The binder covers a patch of strands and loops on a PilZ domain from Gammaproteobacteria, a surface that mixes charged and hydrophobic side chains. Every structure and effect on binding described here comes from computation, and none from experiment.

Target sequence: MITQDDKRDFRRMQIEVPIRILVDGKEPEDGVCRDLSATGLAFASKHEFVIGQEVQISISAGGVLPPLEARVNVVRSDYERETGYYEMGGKIIEILQ

Starting binder, a 63-residue miniprotein: SKEALEKAQEEFEEAKEEIEEMLEEAEEGGGEDEENEQAKKILKATYHWLERFFVVNILKALQ

In silico complex, binder last:
């Protein structure tokens, strides 16, 4: 049985790829995925998404590879004054498709 | 560069082993819960995407 108590985190792979962040009924926001693991991601955007918010994230690999479409629950969000970005962490709750 | 390619391949293989170990533990747990089955689906889909992502990026680096 896979539980959060058994393993805290999967290995995170630094990928630095563009993403689109969608919230129902709104225009997509641009962002960047900093790293990705099997169950979570770190991402950044100029738009704030708050802890507990669910967003749909489209992770682009460029060109021929279809994007990874995921529903993500925001679990961390910190403002970085030096860059003007919100650095966020999300838990993947559903893969769309 | 060749060194960056080798490093990325090593990182991918390490992640693959970790994910395979987690999937094996989930199968040994009997697979009785829908929460466990949902977690396995997420792990497989994310891992499959990561595998293809690295292949694509390795091919681009060879160009």
């Amino acid at each position: 049985m896979i539980t959060q108590d058994d393993k805290r985190d999967f290995r995170r792979m630094q990928i630095e790829v563009p993403i689109r962040i969608l919230v129902d009924g709104k225009e997509p926001e641009d962002g960047v995925c900093r790293d990705l693991s099997a169950t979570g991601l770190a991402f950044a955007s100029k738009h704030e998404f708050v802890i507990g918010q669910e967003v749909q994230i489209s992770i682009s690999a460029g060109g021929v590879l279809p994007p990874l479409e995921a529903r993500v629950n925001v679990v961390r969000s910190d403002y970085e004054r030096e860059t003007g970005y919100y650095e966020m962490g999300g838990k993947i709750i559903e893969i769309l498709q | 560069s060749k060194e960056a390619l080798e490093k990325a391949q090593e990182e991918f293989e390490e992640a693959k082993e970790e994910i395979e170990e987690m999937l094996e533990e989930a199968e040994e747990g009997g697979g009785e819960d829908e929460e466990n089955e949902q977690a396995k689906k997420i792990l497989k889909a994310t891992y499959h995407w990561l595998e293809r992502f690295f292949v694509v990026n390795i091919l681009k680096a060879l160009q």

Each variant carries substitutions in the binder and is compared with the reference, the best design so far. The first reference is the starting binder, which has no reliably modelled position on the target.

Do Glu14→Asp and Trp49→Phe weaken or strengthen the predicted grip? Neither: it is essentially unchanged. The acid in the first helix shortens and the aromatic in the second shrinks, but the binder still finds no definite placement. Neither is kept.

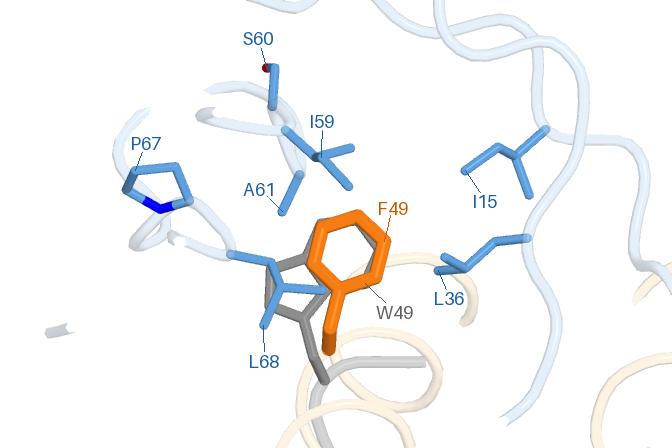
Trp49→Phe near target Leu36, Ile59 and Leu68, with the old side chain gray, the new one orange and the target's residues blue, as in all close-ups. Dashes in these pictures mark polar contacts in a single prediction; the text counts only contacts that most of the models share.

With Ala26→Ile, Lys40→Gly and Arg52→Val, is the binder predicted to hold on as well as before? Yes, about as well. Val52 rests against target Leu65, while Ile26 and Gly40 make no lasting contact. The starting binder remains the reference.

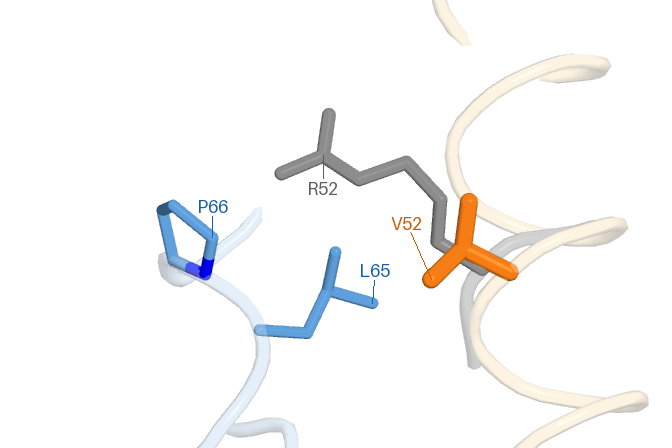
Arg52→Val near target Leu65 and Pro66.

Do Gln38→Arg, Thr46→Val and Arg52→Asn sacrifice predicted binding strength? No, strength improves, and the binder now has a defined placement. In the second helix, Arg38 grazes target Ile93, Asn52 lies against target Leu65, and Val46 brushes target Leu36, Ser37, Ala38, Leu68 and Ile92. Trading threonine's hydroxyl for a methyl may suit that largely nonpolar patch, though no single substitution can take the credit. All three enter the reference.

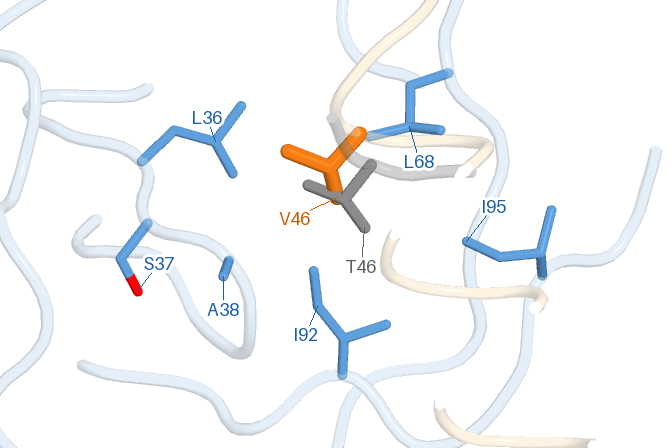
Thr46→Val near target Leu36, Ala38, Leu68 and Ile92.

Do Glu18→Leu and Trp49→Arg reduce predicted binding? Yes, and the placement becomes uncertain. Glu18 lies against target Phe10 and Arg11 and hydrogen-bonds to the latter's backbone, which a leucine side chain cannot do. Trp49 sits among target Ile15, Val17, Leu36, Ile59 and Leu68, probably poor surroundings for a charge. Either change could be responsible, and both are dropped.

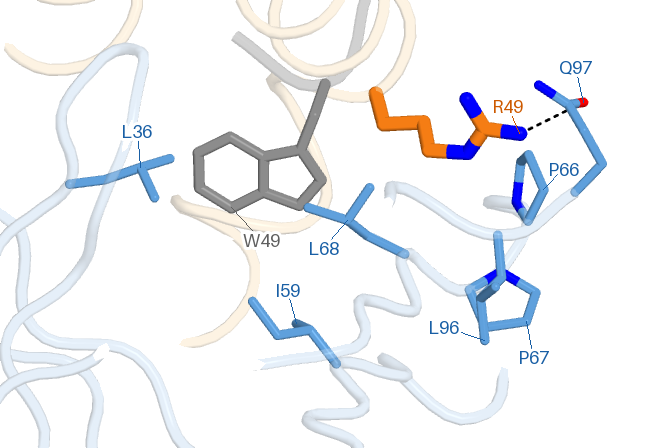
Trp49→Arg near target Leu36, Ile59 and Leu68.

Is the modelled grip weaker or stronger with Met22→Glu and Trp49→Phe? Stronger. Phe49 gives up tryptophan's hydrogen bond to the target Ile59 backbone and its reach to Ile15 and Val17, yet stays against target Leu36, Ile59, Ser60, Ala61 and Leu68. Glu22 keeps methionine's contact with target Phe10 but not Ala38. Lost contacts do not explain a gain; perhaps the smaller ring fits more easily now that the binder is seated. Both carry forward.

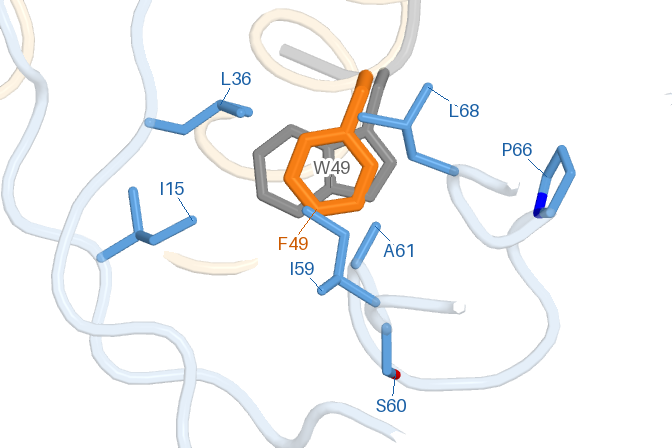
Trp49→Phe near target Leu36, Ile59, Ala61 and Leu68.

Is the variant with Glu21→Gln and Arg38→Lys expected to hold on as well as the reference? Yes, just as well. Neutral Gln21 loses a salt bridge to target Arg8, and Lys38 only skims target Ile93 and Glu94, whereas arginine leans on Glu94. Neither original contact seems essential, and the reference stays.

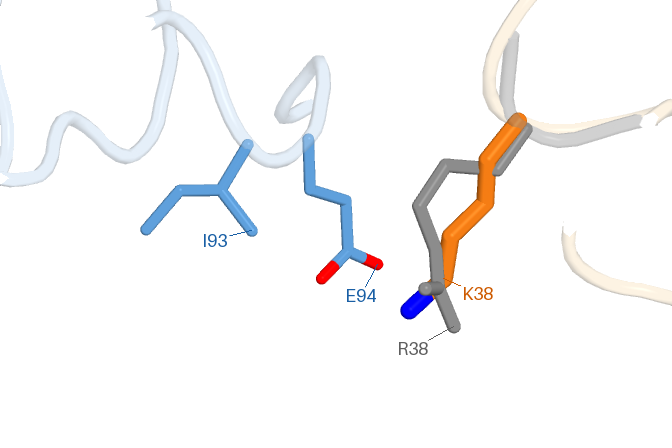
Arg38→Lys near target Ile93 and Glu94.

Do Ile19→Tyr and Phe53→Tyr cost any computed binding strength? Yes, they do. Tyr53 keeps phenylalanine's contacts with target Ile15 and Val17 and adds a hydrogen bond to the Ile15 backbone. Tyr19, however, leaves target Ala38 and only grazes Phe10. Binder Leu43 gains contact with both, but binder Ala15 loses target Met13, and Glu18 loses its backbone bond to target Arg11. The extra bulk may displace the first helix. The pair is discarded.

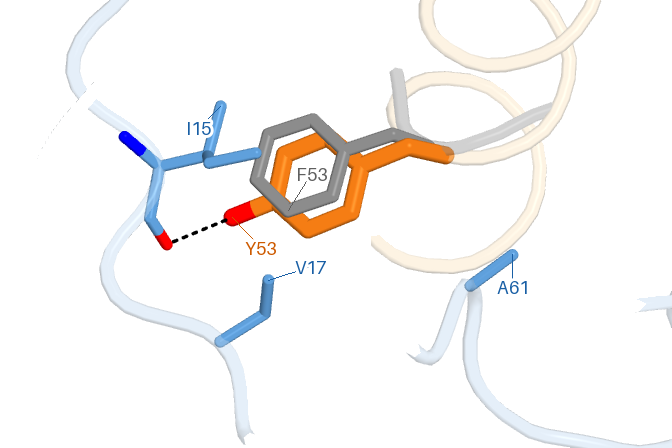
Phe53→Tyr near target Ile15, Val17 and Ala61.

Does Ile42→Tyr reduce predicted binding? Yes, sharply. In the second helix, Ile42 nestles against the target strand running from Ile92 to Ile95; with tyrosine, the binder has no dependable placement. This substitution stands alone, so the loss belongs to it, probably because a long, polar-tipped ring cannot fit where the compact isoleucine does. Ile42 stays.

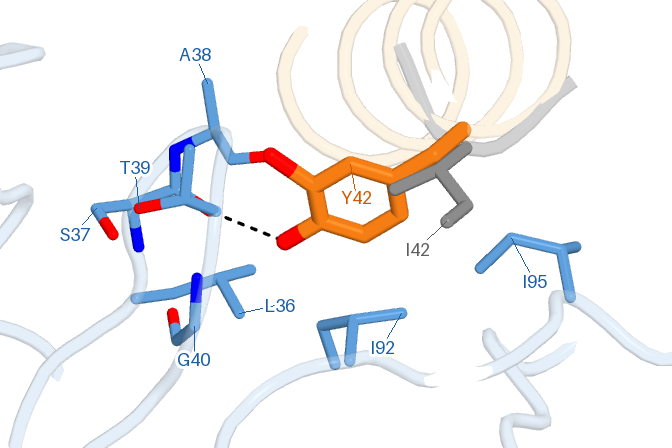
Ile42→Tyr near target Thr39, Ile92 and Ile95.

Do Phe12→Tyr and Phe53→Met loosen or tighten the modelled grip? They loosen it. Tyr12, like phenylalanine, makes only glancing contact around target Met13. Met53 keeps target Val17 but exchanges Ile15 for Ala61, and binder Arg38, Ile42 and Leu50 each lose some contact. A flexible chain may support the second helix less well than a ring does. Neither is kept.

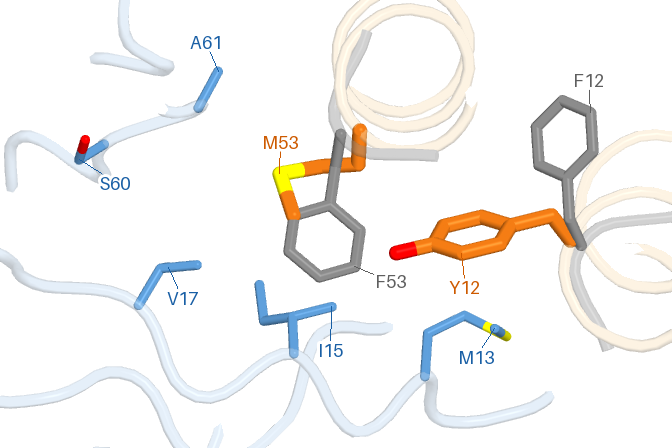
Phe53→Met and Phe12→Tyr near target Met13, Ile15, Val17 and Ala61.

With Ala15→Val, is the binder predicted to hold on as well as before? Yes, and even better. Alanine, in the first helix, reaches only target Met13, while valine also meets Arg11 and Arg12. Binder Glu11 gains a hydrogen bond to the target Gln14 backbone, Phe12 settles on target Met13, and Lys41 meets target Ile95. The added methyl groups seem to fill a gap along the loop. Val15 joins the reference.

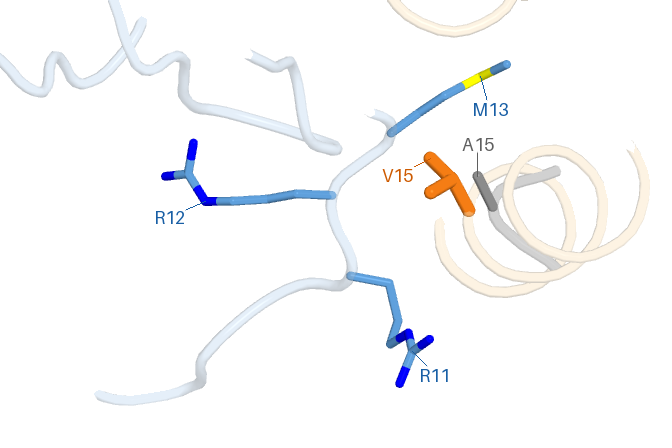
Ala15→Val near target Arg11, Arg12 and Met13.

Do Glu18→Tyr and Val56→Arg sacrifice predicted strength? No, it improves. Tyr18 gives up glutamate's contact with target Phe10 and its backbone bond to Arg11, but spreads across target Arg8, Arg11 and Ala38. Arg56 keeps valine's contact with target Leu65 and extends to Gly62. Binder Ile42 gains target Thr39, while Glu22 and Leu43 lose contacts. The longer reach of either new side chain may outweigh those losses, and both carry forward.

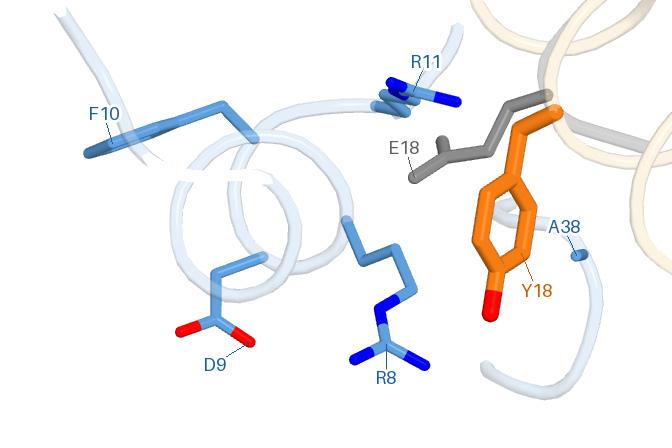
Glu18→Tyr near target Arg8, Arg11 and Ala38.

Do Leu43→Gln and Leu50→Phe lower computed binding? Yes, greatly, leaving no reliable placement. In the reference's second helix, Leu43 skims target Ala38 and Thr39, and Leu50 fits against target Met13 and Leu36. Glutamine brings polarity and phenylalanine brings bulk, either of which might disturb this face of the helix. Both leucines stay.

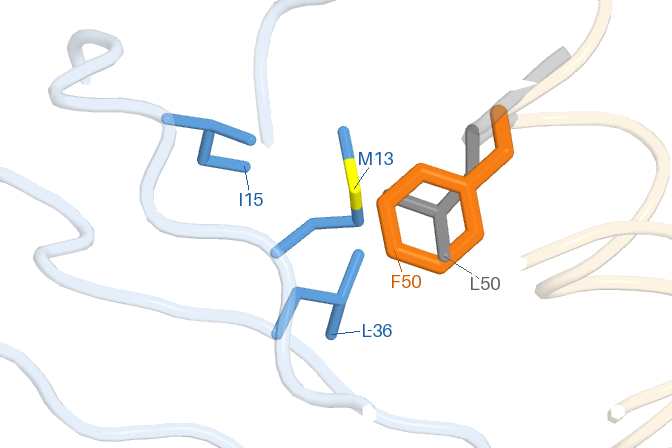
Leu50→Phe near target Met13, Ile15 and Leu36.

Do Glu11→Lys and Lys41→Ile weaken or strengthen the predicted grip? They weaken it severely, and the binder's position becomes uncertain. Glu11 lies along target Met13 and Gln14 and hydrogen-bonds to the Gln14 backbone, whereas Lys41 only brushes target Ile95. Reversing a charge beside an arginine-rich loop is the likelier cause, though the pair cannot be separated. Both are dropped.

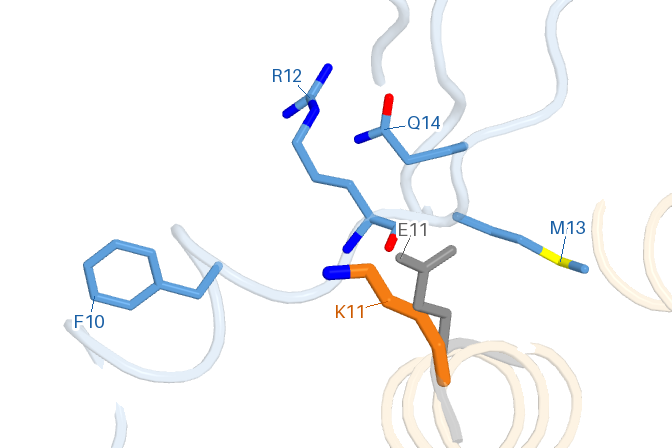
Glu11→Lys near target Arg12, Met13 and Gln14, with the variant laid onto the earlier design's pose.

Is the variant with Ile19→Phe and Asn52→Tyr expected to hold on as well as the reference? No, far less well. Phe19 still meets target Ala38, and Tyr52 adds target Ala61 to asparagine's contact with Leu65. Yet binder Glu11 and Phe12 lose target Met13, and the Glu11 hydrogen bond disappears. As with Tyr19, a ring at position 19 may shift the first helix, although Tyr52 could also contribute. The reference stays.

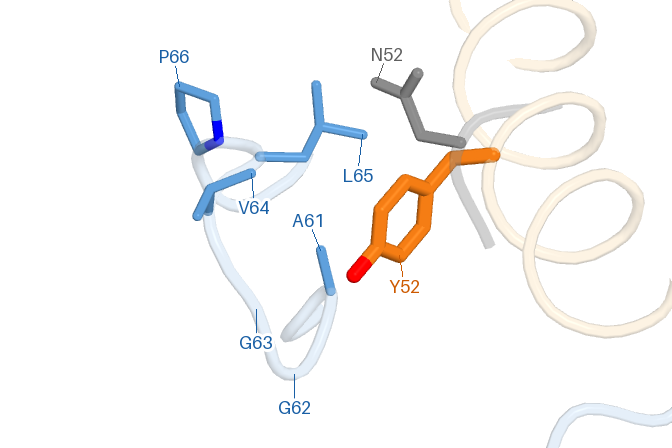
Asn52→Tyr near target Ala61, Gly62 and Leu65.

Do Ala8→Met and Tyr18→Asp cost any modelled binding strength? No, strength improves. Met8 lies firmly against target Met13, which alanine only grazes. Asp18 leaves target Arg8 and Ala38, but regains Phe10 and the backbone bond to Arg11 and forms a salt bridge with that arginine. Binder Glu14 adds a backbone hydrogen bond to target Arg11, while Val15 shifts from it toward Ser37 and Phe54 loses target Met13. Better packing and charge pairing may both help. Both substitutions enter the reference.

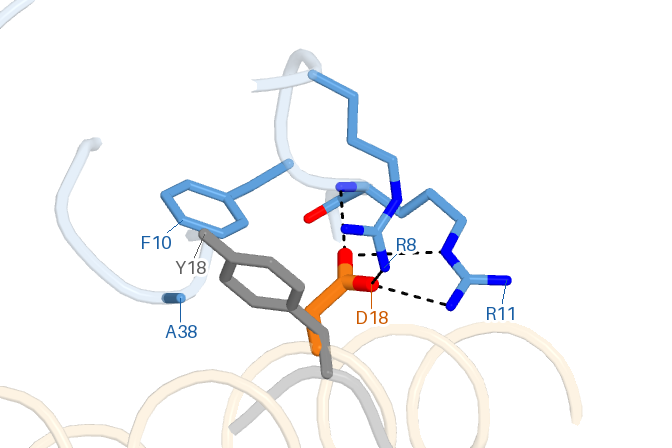
Tyr18→Asp near target Arg8, Phe10, Arg11 and Ala38.

Does Glu14→Asn reduce predicted binding? No, binding holds. Asn14 keeps glutamate's packing and backbone hydrogen bond with target Arg11 and adds another hydrogen bond to it. The charge here appears dispensable, but with no clear gain, Glu14 stays.

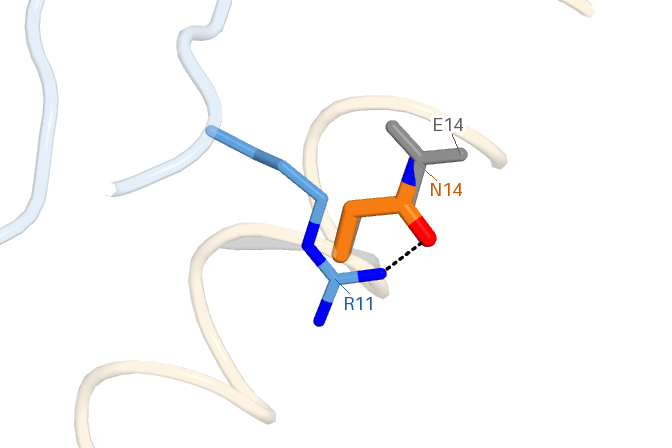
Glu14→Asn near target Arg11.

Does pairing Lys7→Arg with Glu14→Asn weaken or strengthen the computed grip? Neither, to any clear degree. Position 7 has no lasting target contact with either side chain, and Asn14 engages target Arg11 as before. Binder Phe54 regains target Met13 without evident benefit, so the reference is unchanged.

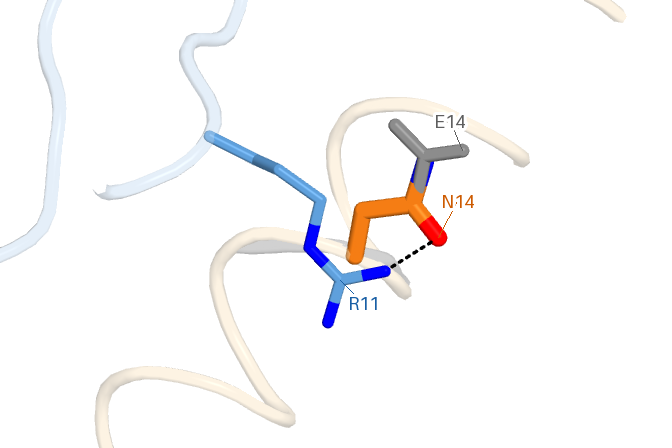
Glu14→Asn, in the variant with Arg7, near target Arg11.

With Glu14→Asn and Leu62→Gln, is the binder predicted to hold on as well as before? Yes, just as well. Asn14 again bonds to target Arg11, and position 62, at the end of the second helix, makes no steady contact as leucine or glutamine. Neither is kept.

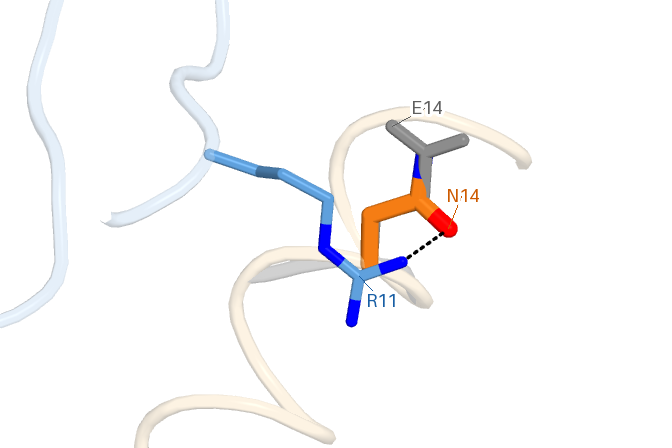
Glu14→Asn, in the variant with Gln62, near target Arg11.

The best design overall is the reference reached with Ala8→Met and Tyr18→Asp, which also carries Val15, Glu22, Arg38, Val46, Phe49, Asn52 and Arg56. It is predicted to bind far better than the start, with a confidently modelled interface.

Final binder: SKEALEKMQEEFEEVKEDIEEELEEAEEGGGEDEENERAKKILKAVYHFLENFFVRNILKALQ

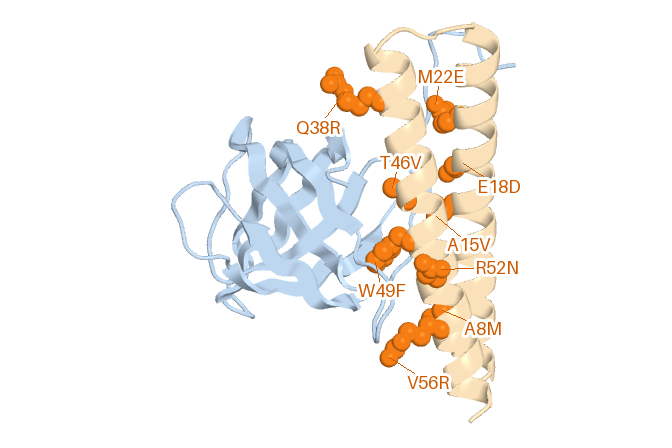
The whole final complex, with the target pale blue, the binder pale orange and side chains that differ from the start as orange spheres.

The predictions favor a first helix that complements the target loop from Phe10 to Gln14. Binder Glu17 and Asp18 pair with target Arg11, and Glu11 bonds to the loop's backbone, while Met8, Phe12 and Val15 gather around target Met13. Position 15 prefers valine to alanine. Position 14 accepts an acid or an amide, and tyrosine is also workable at 18.

On the second helix, they favor closely fitted hydrophobic side chains: Ile42 against target Ile92 to Ile95, Val46 and Leu50 beside target Leu36, Phe49 among target Leu36, Ile59 and Leu68, and Phe53 on target Ile15 and Val17. Polar Asn52 and Arg56 flank target Leu65.

The clearest thing to avoid is tyrosine at binder position 42. Rings at 19, 50 or 52, arginine at 49, lysine at 11, glutamine at 43 and replacements for Phe53 also accompany predicted losses, though always alongside another substitution, so those cautions are less certain.